A binder for this site faced a mixed chemical problem: small hydrophobic patches lay among acidic and basic side chains, on a surface made of helices, a strand and a loop. It had to cover the greasy parts without leaving charges buried and unpaired. The target was a bacterial beta-ketoacyl synthase N-terminal domain-containing protein, and the binder was a nanobody.

Target sequence: MNKFFITAHNCVTAADACGARLGTRFRRMDLSSQLALLAVESFAPHFESTPRDRVAIVLAARAGSLPTDVNFWEGRNAAGGLSPTIFTYTLPSAGIGEIAIRHRLTGPNLCFVGDSRDVLVEAKDFLRRNEADACVCVFVDVASPAFRKMIGCTEAAKATAALLQRNGPGLPANEFNLLSV

Starting nanobody: QVQLQESGGGLVQPGGSLRLSCAASGRTYSRYVDGWFRQAPGKGREFVASIRNSDGDTDYTDSVKGRFTISRDNAKNTMYLQMNNLKPEDTATYYCARAYSSILTKSGHLYQHWGQGTQVTVSS

In silico complex, binder last:
Amino acid sequence: MNKFFITAHNCVTAADACGARLGTRFRRMDLSSQLALLAVESFAPHFESTPRDRVAIVLAARAGSLPTDVNFWEGRNAAGGLSPTIFTYTLPSAGIGEIAIRHRLTGPNLCFVGDSRDVLVEAKDFLRRNEADACVCVFVDVASPAFRKMIGCTEAAKATAALLQRNGPGLPANEFNLLSV
Amino acid sequence: QVQLQESGGGLVQPGGSLRLSCAASGRTYSRYVDGWFRQAPGKGREFVASIRNSDGDTDYTDSVKGRFTISRDNAKNTMYLQMNNLKPEDTATYYCARAYSSILTKSGHLYQHWGQGTQVTVSS
């Protein structure tokens, strides 16, 4: 019985990041990293008893939310949805690094361009393989102004996040949709 | 979990002063931001002020700068809002709230705990 639970979740927008203050480091971050960091900030009480090397991070950016494709440097276990033709970028990996630094998380992490459903798949795999006891899950949807104009998209930039753990209380993970938070 | 209780509301004439208190009790996480929000009749809830527990850094909405001061007494686990030079536009229900965060935020949906509110009426 490997039922997992969502014990916390959050959704943040560009407006939330605009009104937020953490100091000089936060102001220097790109929007994607600001959203990711802000979305996860309240999760710390939920994993304070979990060893820091037992908390994984999985972060994905929506395909087309960056000016160019993203290359994937962590975990060697490229997400099942990633193509060998995916190319080089750093923006999603910056957000995962900021979360890891801020919360002193030293567990495995994975960053990719993909679908929000793939985030939970990868997170569950970390727990099933006993590589982590909790996983911070983040999906970032940040389109460049140029790309938004090209495709006619008016949706505001956002991040959605969830904390996956082995035990509740919380929502069973198989009933959770990261985009519906 | 933490319980928040406001006090100090009331009726005051324009130009007067009030001090609101927000007492916190229950389990405390070590890093948090406390804030004040207010809601006037027929309007949405708006940010007033916030304070970070670790270093006391503060933020204010523009309409209260210079008139309101947020502060915290860590020994009493109590946050305060000193409101001076009150105006009829300050009439609202005032709420205290806590976010488990080190990021000062004006976004109410990012606060996890809320008090029940205290009425402030500034009547000419």

Every structure and every effect on binding described here came from a model's predictions, and none was measured. Residues are numbered sequentially along each chain, without an antibody numbering scheme.

In the starting complex, the nanobody's CDR3 lay across the target's D16, L22, L38 and E41, its CDR2 met the target's R21, and its CDR1 sat near the target's P45. Each design was built on the best one so far, the incumbent, and compared with it.

The first replacement, D59→E in CDR2, was predicted to weaken binding. The aspartate had only grazed the target's G19 and R21, whereas the longer glutamate formed a salt bridge with R21. The contacts did not explain why an added ion pair came with a loss, and D59 stayed.

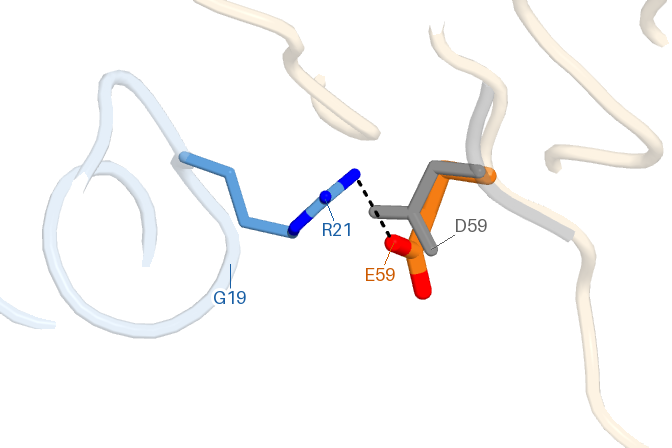
D59→E beside target G19 and R21, with the old side chain gray, the new one orange and target residues blue. Only one of the repeated predictions is pictured each time, with dashes for its possible hydrogen bonds; the text counts only contacts that most of the models share.

With I103→N in CDR3, predicted binding was much weaker. Isoleucine had nestled against the target's A20, L22, L38 and E41, and with asparagine the model could not place the nanobody reliably. A polar amide probably gave up water there without finding partners in return.

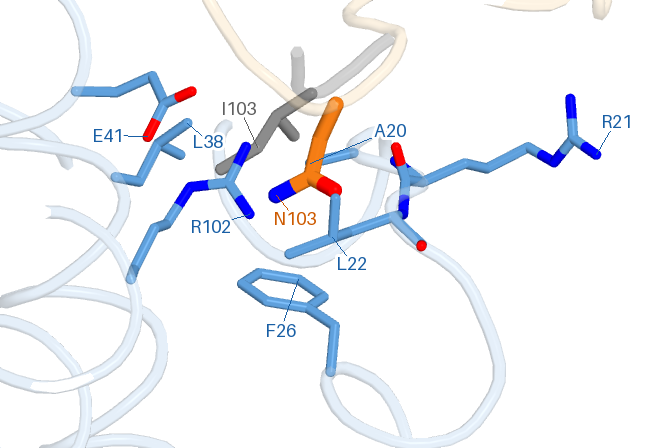
I103→N laid onto the earlier pose, among target A20, L22, L38 and E41.

Making S102→G and S107→N together in CDR3 was predicted to be very damaging. S102 had made a backbone hydrogen bond with the target's E41, and S107 a hydrogen bond with its D16. No dependable complex emerged, and this design could not apportion the blame.

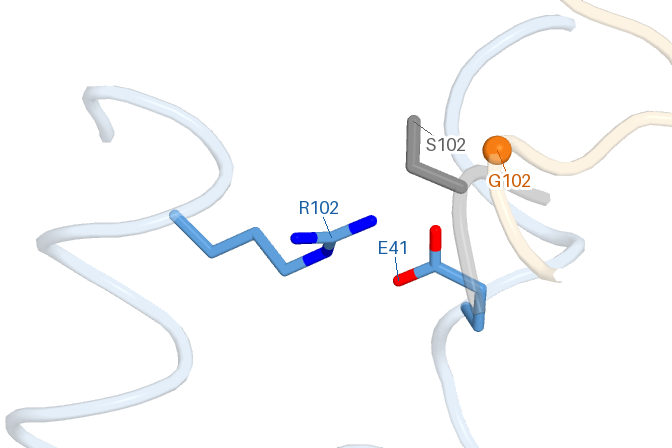
S102→G with target E41 and R102.

The pair R31→L in CDR1 and D57→N in CDR2 was far less likely to bind, by the model. It removed a positive charge near the target's R102, but also the charge behind D57's salt bridge with the target's R21. Losing that bridge may have outweighed any relief of repulsion, though the pose was uncertain and neither replacement was tested alone.

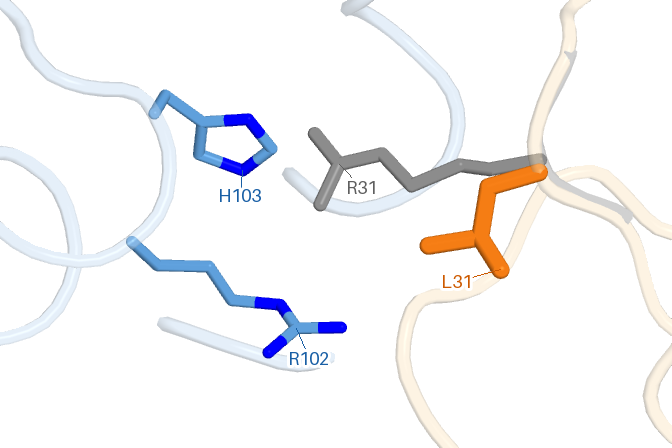
R31→L laid onto the earlier pose, near target R102 and H103.

Y100→L in CDR3 was predicted to be advantageous. Tyrosine had rested on the target's P45, and leucine touched both S42 and P45. The nanobody's R31 gained a salt bridge to the target's E41 and a hydrogen bond to H103, while its Y29 left the target's A44 and E48. The smaller side chain may have let the loops settle differently against the helix. This design became the incumbent.

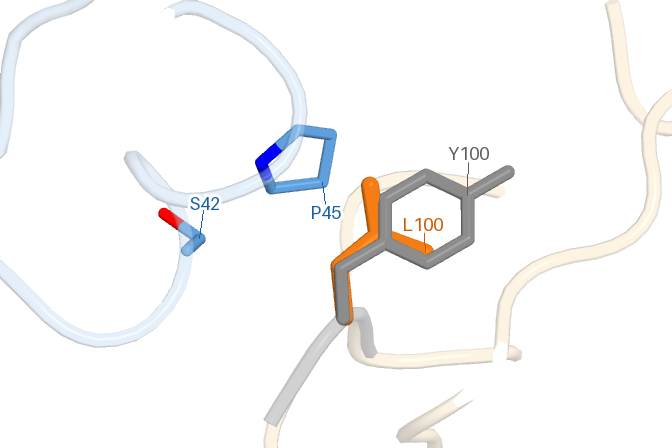
Y100→L against target S42 and P45.

S54→E in CDR2 was predicted to be tolerated, with little change in binding. Neither residue held a steady contact with the target. Elsewhere, the nanobody's S107 leaned on the target's D16, while its R31 and L100 lost the target's H103 and S42, respectively. The incumbent stood.

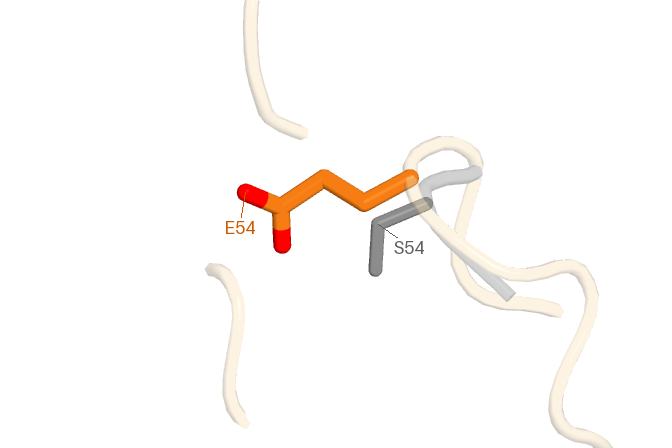
S54→E, with no target residue close enough to be drawn.

Combining L100→M and I103→K made the modelled interaction much weaker. L100 had touched the target's S42 and P45, and I103 its L22, L38 and E41, but the new design had no reliable pose. A charge among leucines was the likelier cause, although the pair could not prove it.

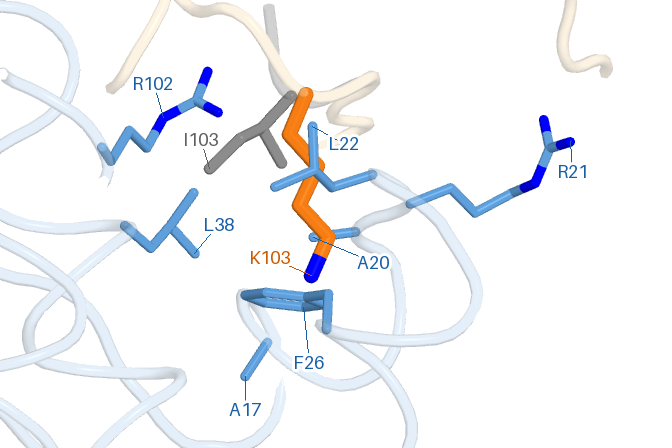
I103→K laid onto the earlier pose, near target L22, F26 and L38.

I103→R alone was also predicted to weaken binding greatly. The nearby target E41 might have offered arginine a partner, yet the model found no convincing arrangement. Isoleucine's compact, nonpolar fit against the target's L22 and L38 apparently mattered more.

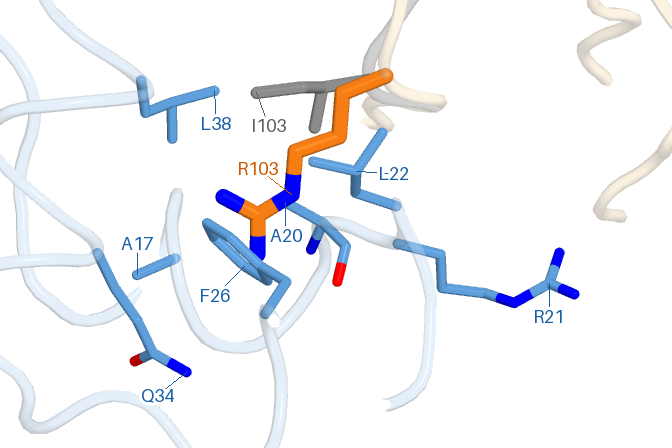
I103→R laid onto the earlier pose, near target R21, L22, F26 and L38.

With R52→S in CDR2, predicted binding was stronger. Arginine had merely brushed the target's R21 and L22, and serine made no lasting contact. However, the nanobody's D59 now packed against the target's R21, and its K106 against G19. Removing a bulky positive group beside the target's arginine plausibly let the neighbours close in. The new incumbent carried L100 and S52.

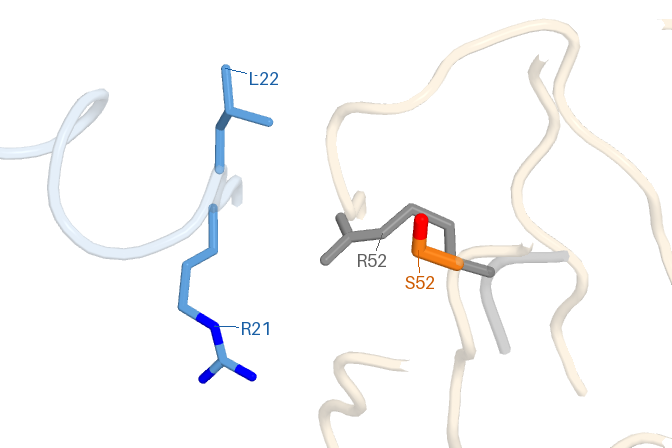
R52→S near target R21 and L22.

L100→M, now alone, left predicted binding about the same. Both side chains touched the target's S42, although the nanobody's K106 slipped off the target's G19. Leucine was kept, but the tolerance for methionine pointed to K103 as the trouble in the earlier pair.

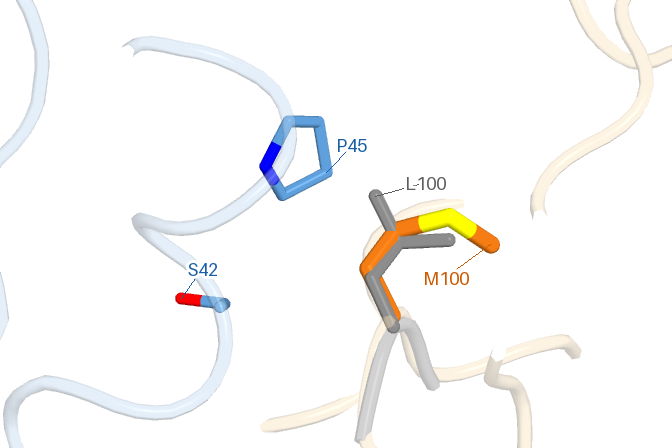
L100→M beside target S42 and P45.

R31→Y with H109→L in CDR3 was predicted to be severely damaging. R31 had hydrogen-bonded to the backbone of the target's R102, despite their like charges, and H109 had both packed against and hydrogen-bonded to the target's D16. The complex became uncertain, and either loss could have been responsible.

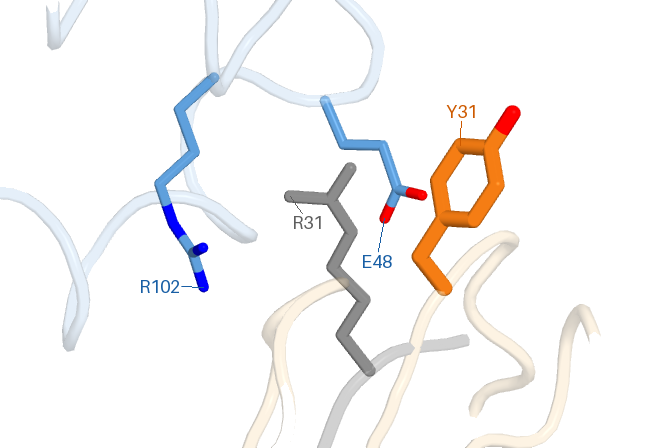
R31→Y near target E48 and R102.

The design with D57→S and I103→N was much less likely to bind, by the model, which settled on no trustworthy pose. D57 had paired with the target's R21, and I103 had packed against its L22, L37, L38 and E41. Since N103 alone had already been so costly, this said little about position 57.

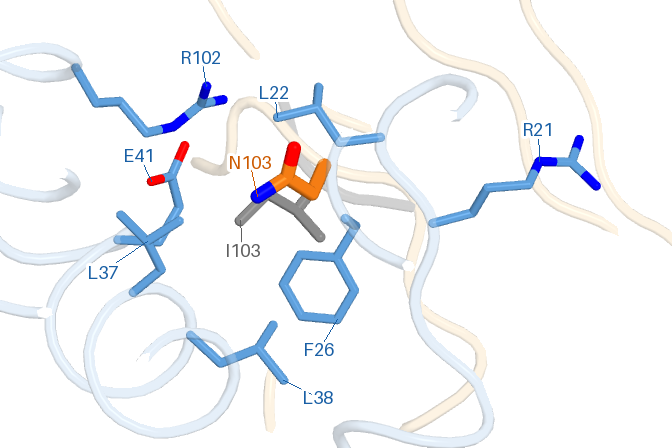
I103→N laid onto the earlier pose, among target L22, L37, L38 and E41.

Under D59→Y, the modelled interaction got weaker. Tyrosine lay against the target's G19 and R21, and the nanobody's K106 gained a backbone hydrogen bond with G19, but the salt bridge that D59 by now made with R21 was gone. Since glutamate had also fared worse, short length may have mattered as well as charge.

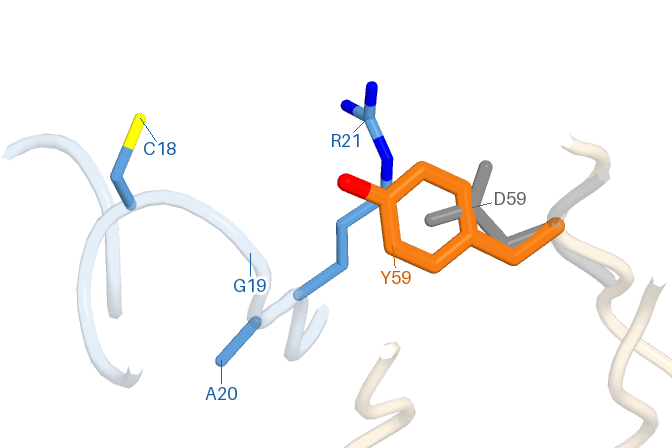
D59→Y beside target G19 and R21.

H109→L by itself was predicted to weaken binding sharply, and left no well-defined complex. Leucine offered bulk but could not donate histidine's hydrogen bond to the target's D16. This replacement could therefore have accounted for the loss seen alongside R31→Y.

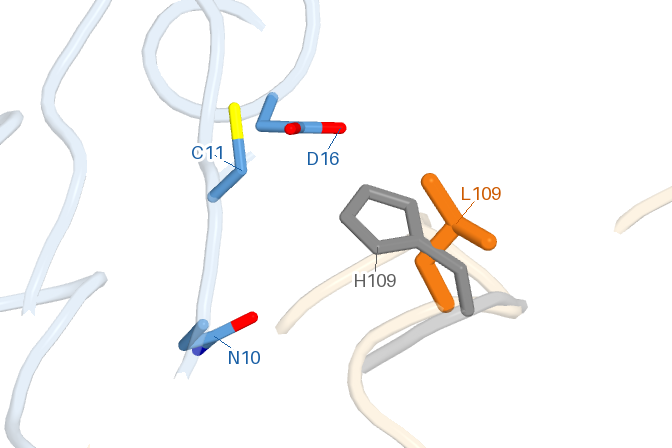
H109→L laid onto the earlier pose, near target N10, C11 and D16.

With H109→A, predicted binding was again far weaker. Alanine lacked both the ring and the donor that had met the target's D16, and the pose was unreliable. With a large and a small nonpolar residue faring alike, the polar contact seemed the important feature.

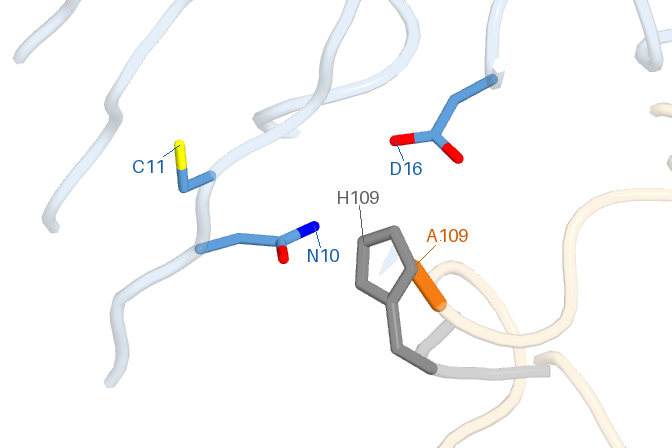
H109→A near target N10, C11 and D16.

L104→I in CDR3 was predicted to be damaging. Both isomers packed against the target's R21 and shared a backbone hydrogen bond with it. The nanobody's S107 gained packing on the target's D16, while its K106 lost G19. Branching closer to the backbone may have nudged the loop, but the contacts gave no clear explanation.

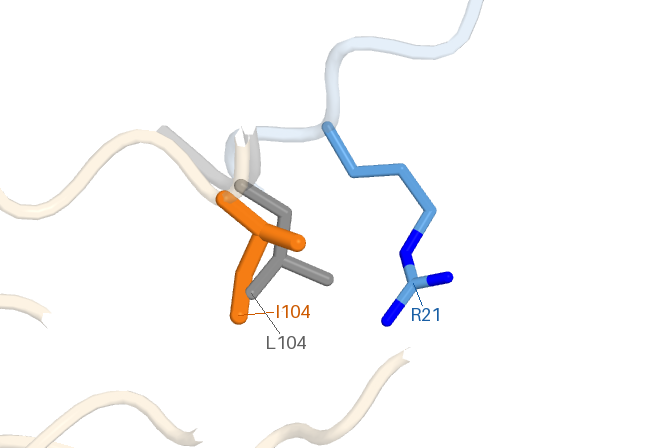
L104→I against target R21.

L104→W made the modelled interaction far weaker. Tryptophan can stack on arginine, but here the model could no longer dock the nanobody with confidence. The large ring probably did not fit where leucine had held the backbone against the target's R21.

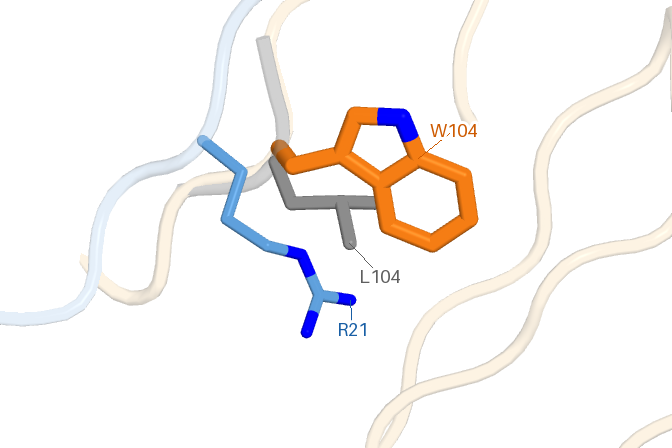
L104→W beside target R21.

S54→E together with S102→G was predicted to strengthen binding. E54 formed a salt bridge with the target's R102, against which the nanobody's R31 now also packed. G102 kept the backbone hydrogen bond to the target's E41 while giving up serine's hydrogen bond to R102, perhaps freeing that arginine for the glutamate. Neither replacement could claim the credit, since E54 had been neutral on an earlier incumbent and G102 was never tried alone. The result did cast suspicion on N107 in the earlier pair with G102. Both replacements were kept.

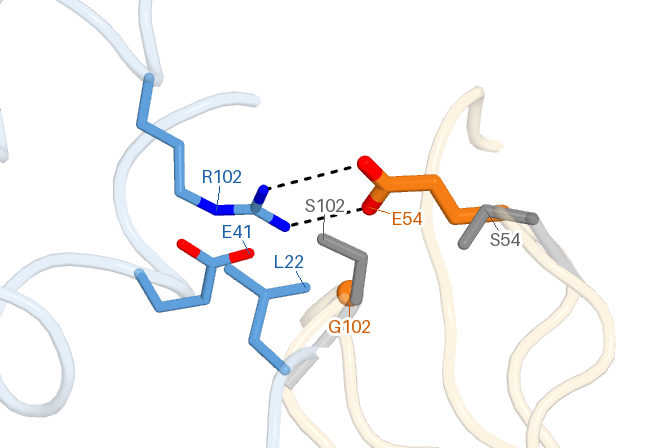
S102→G and S54→E with target L22, E41 and R102.

That design was the best overall. It carried R52→S, S54→E, Y100→L and S102→G, its interface was modelled with confidence, and its predicted binding was far stronger than at the start.

Final nanobody: QVQLQESGGGLVQPGGSLRLSCAASGRTYSRYVDGWFRQAPGKGREFVASISNEDGDTDYTDSVKGRFTISRDNAKNTMYLQMNNLKPEDTATYYCARALSGILTKSGHLYQHWGQGTQVTVSS

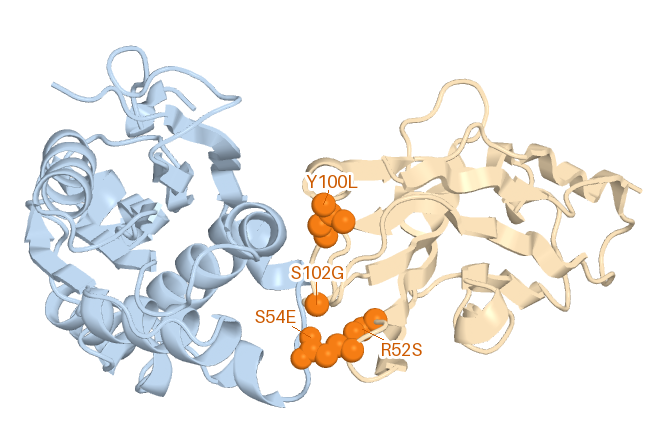
The final complex, with the target pale blue, the nanobody pale orange and side chains that differ from the start as orange spheres.

For this target, the predictions favored a CDR3 with a compact hydrophobe, I103, against the target's L22, L37 and L38, and L110 covering its V12, D16 and L38. They favored hydrogen-bonding side chains, H109 and probably S107, at the target's D16, and a backbone contact from position 102 to its E41. Around the target's R21, they favored L104 and a short acid at position 59, with D57 supplying another salt bridge and little serine replacing arginine at position 52. Leucine or methionine suited position 100, and E54 with G102 suited the region around the target's R102. They argued against polar or charged residues at position 103, nonpolar ones at 109, beta-branched or bulky ones at 104, and longer side chains at 59.